Researcher: The target is a 2Fe-2S ferredoxin-type domain-containing protein from Pseudomonadota: MAKINYRLADGTDQVVDVPQGWSLMEGAVKNGLRGILADCGGACSCATCQVVIPDDWLARLSPASEEEEAMMEFAAEPQSGSRLSCQIPVTDAMDGMVVQLPKTQLI

The starting antibody Fv, with heavy (HC) and light (LC) chains each numbered sequentially, is: VH: QVQLQQPGAELVKPGASVKLSCKASGYKFEFQKMHWVKQRPGHGLEWIGEIFPARGDTNYNEKIQKKATLTADKSSSTAFMQLSSLTSEDSAVYYCARLNNLPVMDVWGAGTTVTVSS VL: DILLTQSPAILSVSPGERVSFSCRASQSVKKKLHWYQQRTNGSPRLLIKYAKILNSGIPSRFSGSGSGTDFTLSINSVESEDIANYYCQQLASKPITFGSGTKLEIK

Co-folded model of the target and the binder:
Amino acid sequence: MAKINYRLADGTDQVVDVPQGWSLMEGAVKNGLRGILADCGGACSCATCQVVIPDDWLARLSPASEEEEAMMEFAAEPQSGSRLSCQIPVTDAMDGMVVQLPKTQLI
Amino acid sequence: QVQLQQPGAELVKPGASVKLSCKASGYKFEFQKMHWVKQRPGHGLEWIGEIFPARGDTNYNEKIQKKATLTADKSSSTAFMQLSSLTSEDSAVYYCARLNNLPVMDVWGAGTTVTVSS
Amino acid sequence: DILLTQSPAILSVSPGERVSFSCRASQSVKKKLHWYQQRTNGSPRLLIKYAKILNSGIPSRFSGSGSGTDFTLSINSVESEDIANYYCQQLASKPITFGSGTKLEIK
């Protein structure tokens, strides 16, 4: 279990416990967070699961795969630290991690 | 190993309905969309629709007369497609295909052959 | 709807020859173009994802290229097990669409 702080676009935080081995997307969907669109739970425009990872946490994650990088070009306004939440497995080392949800997930 | 199991054949009469199943194993069923694709002889592959099992959200191909209703049962990891008011033009192979998180349809079932005849 | 036009409908080649399959989209799909093989009585098998990325377990004689509207699947030395229909598929826009297919025959 890790406590993940999902920071919504409006600035509010939702802290949820996410089991190790679940993705950040799975944690959000299971806990009813609507800032990550379920359409990216495998959507055609999968960039709908985009999150922004703060720099201090980003450096501790595995790099994006070739497939994730190719998919990111379709994200709505990708930023420094943008990742696909479905591609980031939660580990116990991520306890207290902040995950920023963007205002829009669509291009 | 991700697998999608479909029954091999269904024989139905015109005007009837059939409910096709797609049993998934080897992944978290509720978090990946399931797609359905029709293949008639000589007509290639035609997308029918999709379902997100975690929430039950569906999207259908709006360019086709709607014959299909998609449902999912999370407890049995099974997706369903009900086809209604069947005609001979609905005779086809119907595939389920998992959309992974990239996304891409990376795993397909073996298909169910639906034959509509009197 | 994005129309995918595959040409030619039938390719007939000798074993060991190089073969190329063409897929043209009616509007840009960027790199969201995937290739499938379907053998007689088989289900579709993913070959190439995102125009050029070889799927796991696919022989290296298969390759893909293209972006936007013009895409190519190639087999650099055709083998007898490559007898099949080949389909392109776009995931850029719903409805999801497939090309009409190209049948590969071995002389």
């Amino acid at each position: 279990m890790a406590k993940i702080n999902y920071r919504l676009a409006d600035g509010t935080d939702q802290v949820v416990d996410v089991p190790q081995g679940w993705s950040l997307m799975e944690g959000a969907v299971k806990n009813g967070l609507r800032g990550i669109l379920a359409d990216c739970g495998g959507a055609c425009s999968c960039a709908t699961c985009q999150v922004v990872i703060p720099d201090d946490w980003l450096a501790r994650l595995s790099p994006a795969s070739e497939e994730e990088e190719a998919m990111m070009e379709f994200a709505a306004e990708p930023q420094s630290g943008s990742r696909l939440s479905c591609q980031i497995p939660v580990t116990d080392a991520m306890d207290g991690m902040v995950v920023q949800l963007p205002k829009t997930q669509l291009i | 190993q991700v697998q999608l199991q479909q029954p091999g054949a269904e024989l139905v009469k015109p005007g009837a309905s059939v409910k096709l199943s797609c049993k998934a194993s080897g992944y978290k069923f509720e978090f990946q969309k399931m797609h359905w694709v029709k293949q008639r002889p000589g007509h290639g592959l035609e997308w029918i629709g999709e379902i997100f099992p975690a929430r039950g959200d569906t999207n259908y191909n709006e360019k086709i007369q709607k014959k299909a209703t998609l449902t999912a049962d999370k407890s049995s990891s099974t997706a369903f497609m009900q086809l209604s008011s069947l005609t001979s033009e609905d005779s086809a192979v119907y595939y389920c295909a998992r959309l992974n998180n990239l996304p891409v349809m990376d795993v397909w079932g073996a298909g169910t052959t639906v034959t509509v005849s009197s | 709807d994005i129309l995918l036009t595959q040409s030619p409908a039938i390719l007939s080649v000798s074993p060991g020859e190089r073969v190329s399959f063409s897929c043209r989209a009616s509007q840009s799909v960027k790199k969201k173009l995937h290739w499938y093989q379907q053998r007689t009585n088989g289900s579709p098998r993913l070959l190439i994802k995102y125009a050029k990325i070889l799927n796991s377990g696919i022989p290296s004689r298969f390759s893909g290229s293209g972006s936007g509207t013009d895409f190519t699947l190639s087999i650099n030395s055709v083998e007898s097990e490559d007898i099949a229909n080949y389909y392109c598929q776009q995931l850029a826009s719903k409805p999801i669409t497939f090309g009409s297919g190209t049948k590969l025959e071995i002389k």

Where is the site?

Modeller: It includes helical target residues such as E26, V29, R34, E67, M71 and F74, and loop residues such as W22 and L37. All structures and binding effects here are predictions, not measurements. Each mutant is compared with the reference, the best design so far.

Researcher: What does HC P103R do, in CDR-H3?

Modeller: The starting design has no reliable pose, so the proline's contacts are unknown. The mutant is more likely to bind, by the model, and becomes the reference. Arginine rests against target M71, perhaps helped by greater reach or a freer backbone.

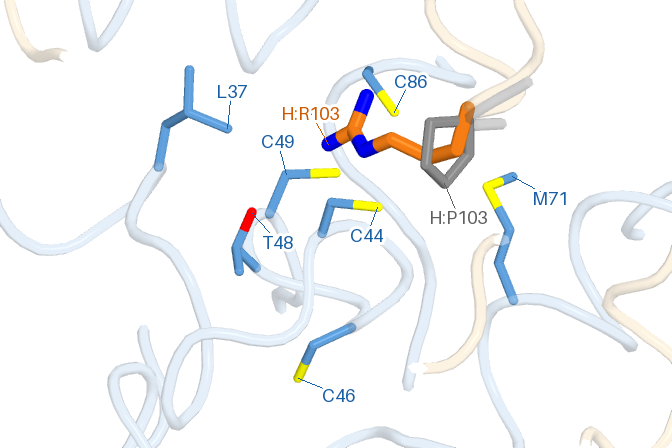
HC P103R near target C44, T48 and M71, with the old side chain gray, the new orange and target residues blue. Only one of the repeated predictions is pictured each time, with dashes for its possible hydrogen bonds; the text follows the consensus of the predictions, so the two can differ.

Researcher: And HC N101H+R103P? N101 touches target C86 and hydrogen-bonds through its backbone to Q87; R103 contacts M71.

Modeller: It comes out behind in the prediction. Histidine meets target M25 and C86 but lacks the Q87 bond, while proline still reaches M71. Restoring proline may undo the earlier gain, though histidine could contribute.

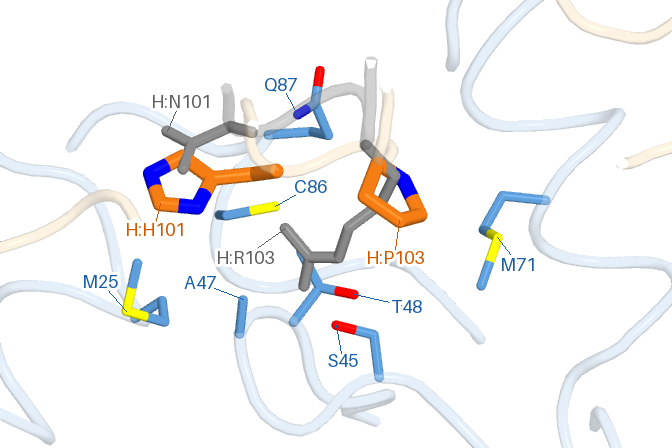
HC N101H+R103P with target M25, M71, C86 and Q87.

Researcher: What about HC K28N+R103K? K28 lies against target W22 and salt-bridges E26, while R103 sits on M71.

Modeller: Predicted binding is sharply reduced, and no dependable pose remains. Asparagine cannot form that salt bridge, a plausible cause, but the lysine's effect is not separated.

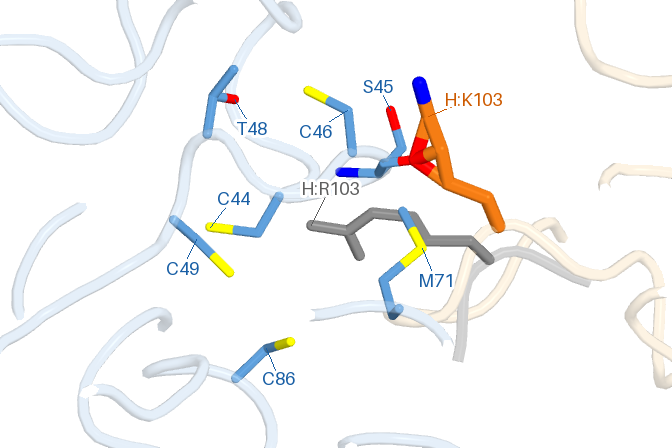
HC R103K near target C44, T48 and M71.

Researcher: HC R55, in CDR-H2, bonds to target L37's backbone and sits near R34. How does R55Y fare?

Modeller: It outperforms in silico and is carried forward. Tyrosine packs against target V29, R34 and L37 and hydrogen-bonds to V29's backbone. It probably relieves repulsion between the arginines while covering nonpolar surface.

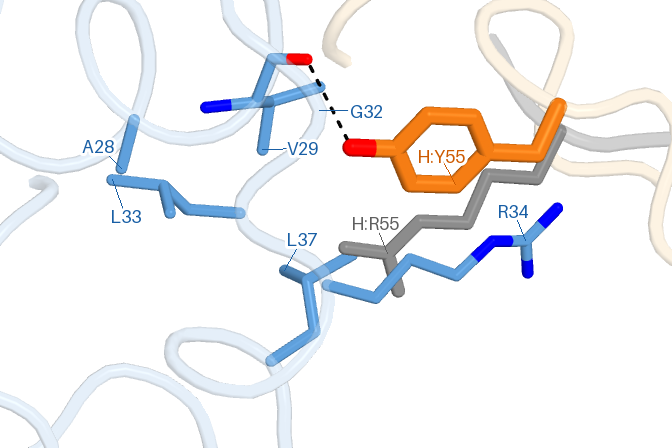
HC R55Y with target V29, R34 and L37.

Researcher: Take HC F52W with LC K32R. F52 contacts target V29 and L37; K32 touches F74 and bonds to S45's backbone.

Modeller: The pair is predicted to weaken binding. Arginine adds bonds to the target backbone at C44 and M71, but tryptophan loses V29, and CDR-H3 sheds contacts. Either larger side chain may disturb the fit.

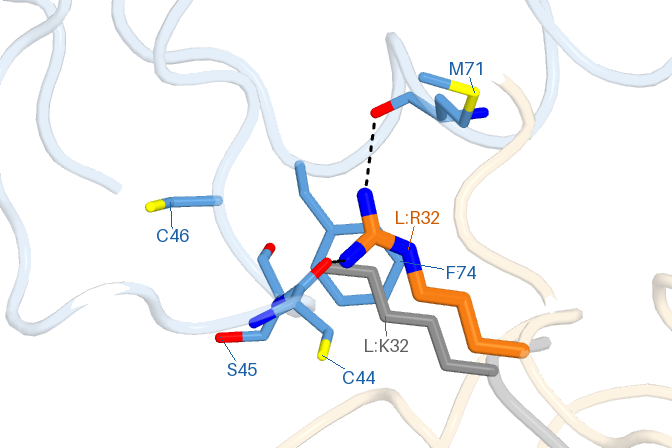
LC K32R with target C44, S45, M71 and F74.

Researcher: HC D57 salt-bridges target R34, and LC framework residue K49 does likewise with E67. What of HC D57Y plus LC K49R?

Modeller: This mutant is far less likely to bind, by the model. Tyrosine only grazes target R34 and C44, and arginine finds no stable partner. Losing both salt bridges probably explains it, although their shares are unknown.

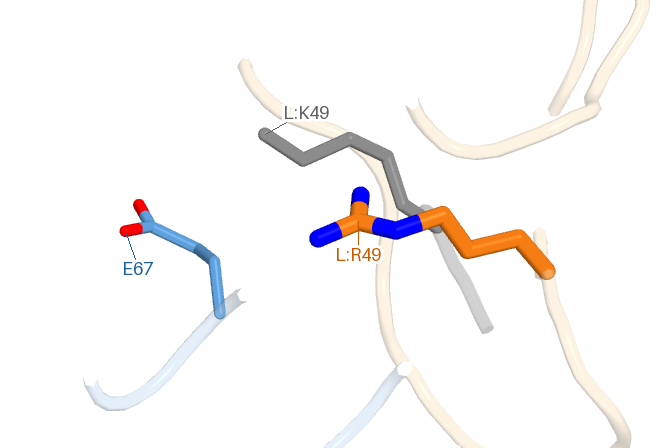
LC K49R beside target E67.

Researcher: How about LC V29W+I53R? V29 makes no lasting contact, and I53 lies against target E66 and E67.

Modeller: Predicted binding is essentially unchanged, so the reference stands. Tryptophan remains unengaged. Arginine gains a salt bridge to target E66, possibly offset by lost CDR-H3 hydrogen bonds.

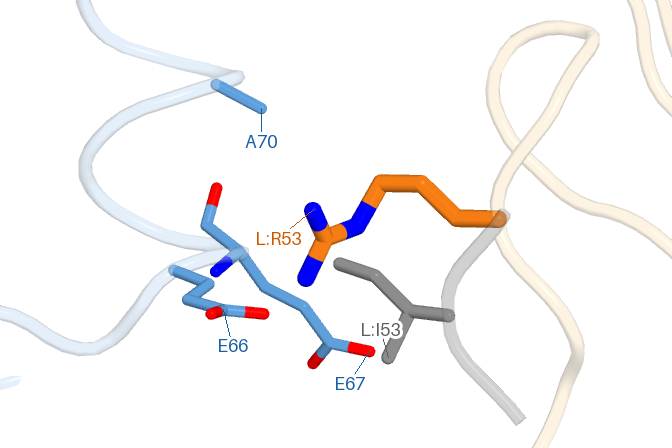
LC I53R with target E66, E67 and A70.

Researcher: LC Y50, in CDR-L2, covers target A70 and M71. What happens with Y50L?

Modeller: It comes out about level in the prediction. Leucine keeps M71 but loses A70, while CDR-H3 trades hydrogen bonds for packing. The ring appears dispensable in this background.

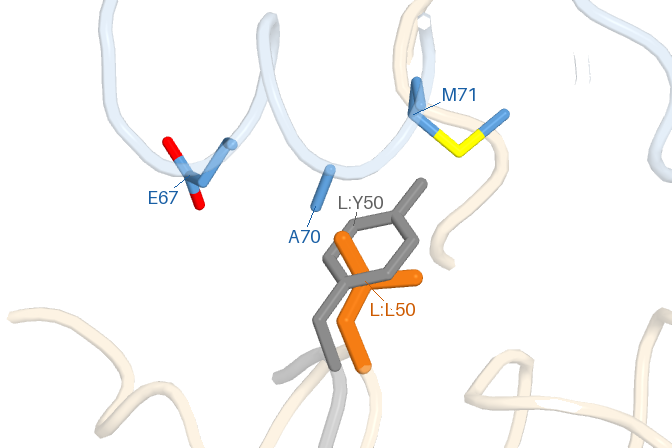
LC Y50L with target E67, A70 and M71.

Researcher: And HC K28R with LC K32M? The first lysine engages target W22 and E26, the second S45 and F74.

Modeller: Predicted binding is improved, making this the reference. Arginine retains W22 and E26 and adds a bond to target G21's backbone. Methionine gives up the S45 bond but keeps F74, which suits a nonpolar neighbour. Either could supply the gain.

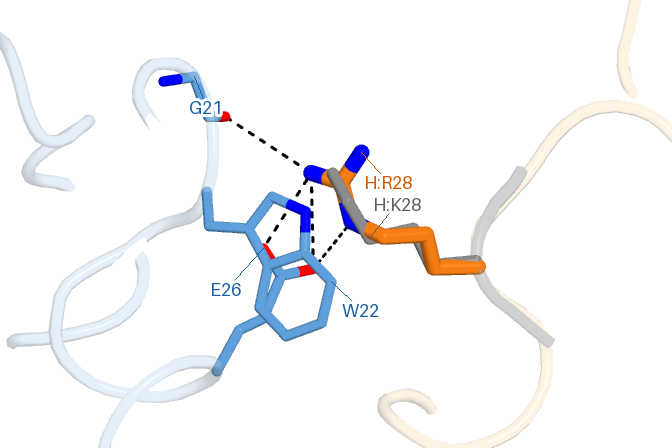
HC K28R with target G21, W22 and E26.

Researcher: HC K33 has no persistent target contact. Does K33T matter?

Modeller: It performs much the same in silico and is not kept. Threonine just brushes target S45, so neither residue seems to contribute much.

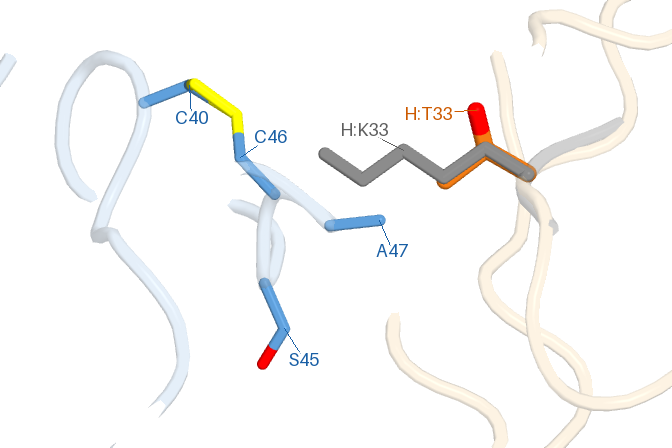
HC K33T near target C40, S45 and C46.

Researcher: HC E30 forms a salt bridge with target K30. What about E30Q?

Modeller: Predicted binding hardly moves, and E30 stays. Glutamine only skims the lysine. The bridge may be worth little, as is common for solvent-exposed charge pairs.

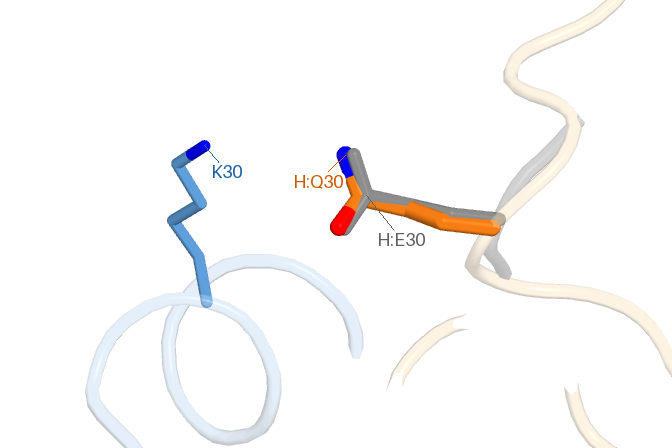
HC E30Q beside target K30.

Researcher: What does HC R103L do, given arginine's contact with target M71?

Modeller: The mutant is about as likely to bind, by the model, so arginine remains. Leucine packs against target M71 and S45. Positive charge looks unnecessary here, and the earlier gain may have come from replacing proline.

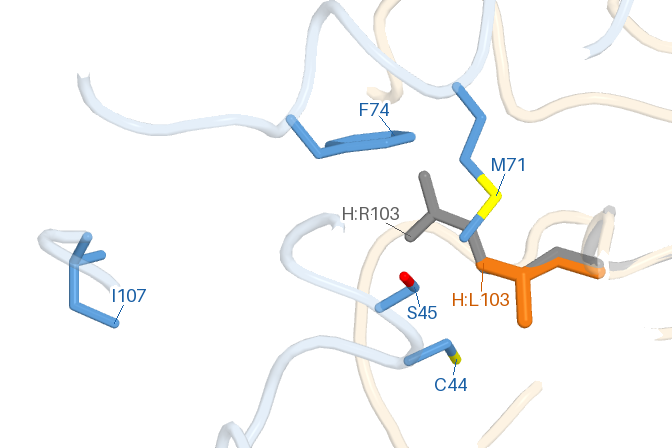
HC R103L with target S45, M71 and F74.

Researcher: In CDR-L3, L91 grazes target C44 and K94 rests on it. How does LC L91V+K94R do?

Modeller: It ties in the prediction and is set aside. Valine still grazes C44. Arginine salt-bridges target D39 and bonds to A43's backbone, while LC K30 loses its bond to target E73. Extra polar contacts need not bring a net gain.

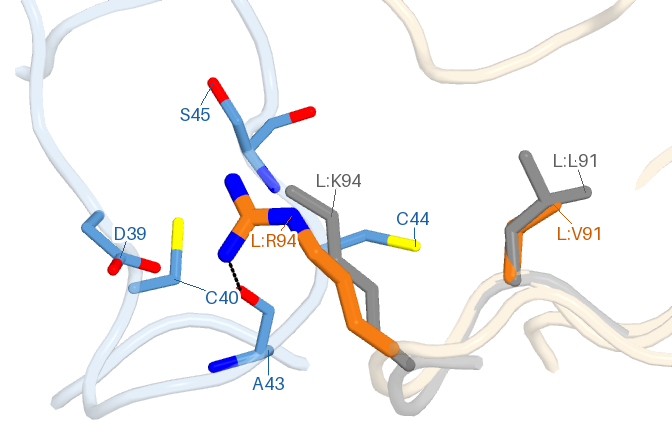
LC L91V+K94R with target D39, A43, C44 and S45.

Researcher: And HC N59Q, where asparagine has no regular partner?

Modeller: Predicted binding is about unchanged, as the longer glutamine barely reaches target G41. The position seems peripheral, and the reference holds.

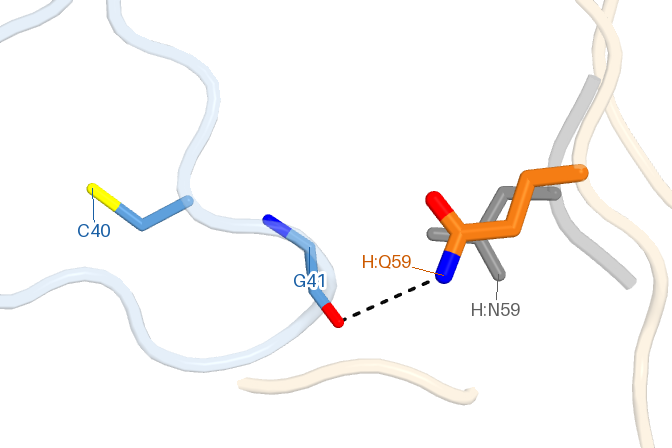
HC N59Q near target C40 and G41.

Researcher: Consider HC L102K with LC Y50W. L102 contacts target E67, E68 and Q87; Y50 now touches E67 and A70.

Modeller: The combination is predicted to strengthen binding and becomes the reference. Lysine hydrogen-bonds to target S65 and Q87, and tryptophan spreads across E67, A70, M71 and F74. HC N101 also gains bonds to target C86 and Q87. A cation plausibly suits this acidic stretch, and a broad ring the helix face, but neither is isolated.

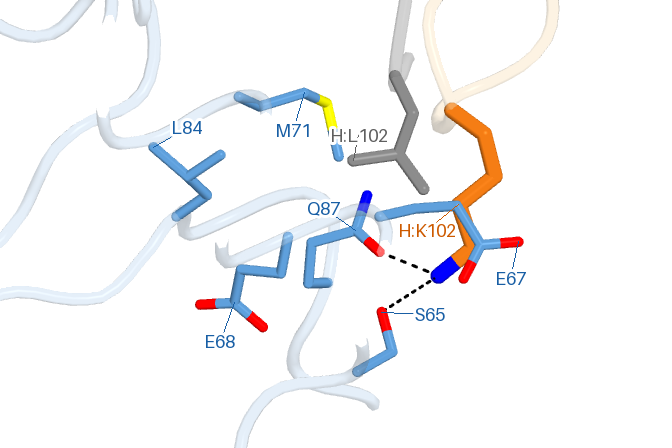
HC L102K with target S65, E67, E68 and Q87.

Researcher: HC Y55 packs against target V29, R34 and L37 and bonds to V29's backbone. What about Y55G?

Modeller: It underperforms in silico. Glycine holds no contact, suggesting that tyrosine contributes through its own interactions, beyond removing arginine's charge.

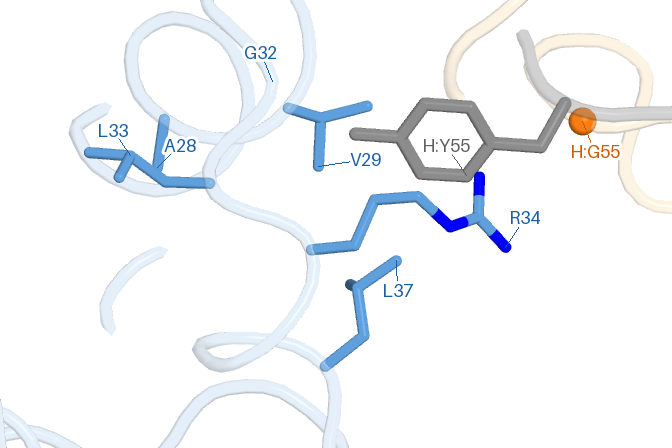
HC Y55G with target V29, R34 and L37.

Researcher: HC F31, in CDR-H1, contacts target W22, E26, V29 and K30. How does F31L compare?

Modeller: It falls behind in the prediction. Leucine loses target K30, and the bonds from HC R28 to target G21 and HC K102 to target S65 disappear. The larger ring probably fills this surface better.

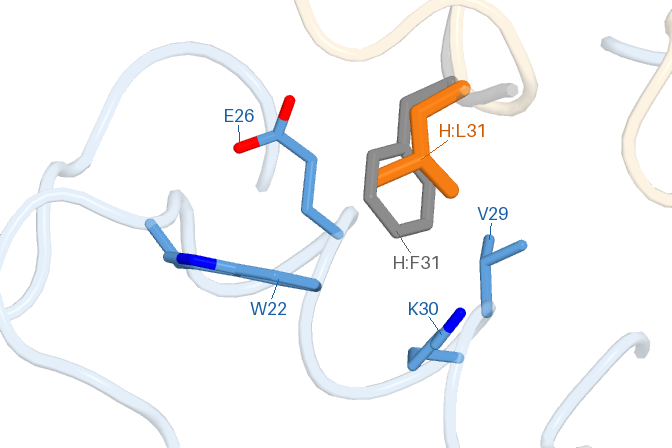
HC F31L with target W22, E26, V29 and K30.

Researcher: Which design is best overall?

Modeller: The one carrying HC K28R+R55Y+L102K+P103R and LC K32M+Y50W. By the model, it is far more likely to bind than the start, and its interface is confidently placed. Its sequence is: VH: QVQLQQPGAELVKPGASVKLSCKASGYRFEFQKMHWVKQRPGHGLEWIGEIFPAYGDTNYNEKIQKKATLTADKSSSTAFMQLSSLTSEDSAVYYCARLNNKRVMDVWGAGTTVTVSS VL: DILLTQSPAILSVSPGERVSFSCRASQSVKKMLHWYQQRTNGSPRLLIKWAKILNSGIPSRFSGSGSGTDFTLSINSVESEDIANYYCQQLASKPITFGSGTKLEIK

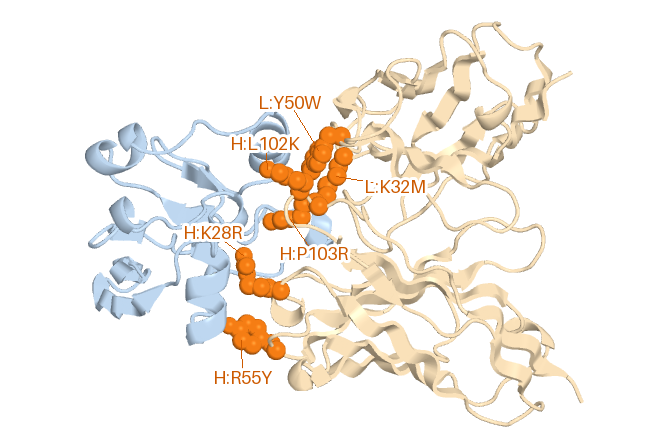
The final complex, with target pale blue, binder pale orange and mutated side chains as orange spheres.

Researcher: What does this target want from a binder?

Modeller: The predictions favor aromatics at HC 31 and 55, covering the target surface around V29, and a non-proline residue, arginine or leucine, at HC 103 against M71. With less certainty, since these positions changed in pairs, they favor HC R28 facing target E26, HC K102 near S65 and Q87, and LC M32 and W50 against F74. They also support keeping HC F52, HC N101 and the salt bridges from HC D57 to target R34 and LC K49 to target E67.

They argue against arginine at HC 55 beside target R34, shrinking HC F31 or Y55, and breaking both of those salt bridges together. The changes at HC 30, 33 and 59, and added salt bridges from LC 53 or 94, bring no clear predicted benefit.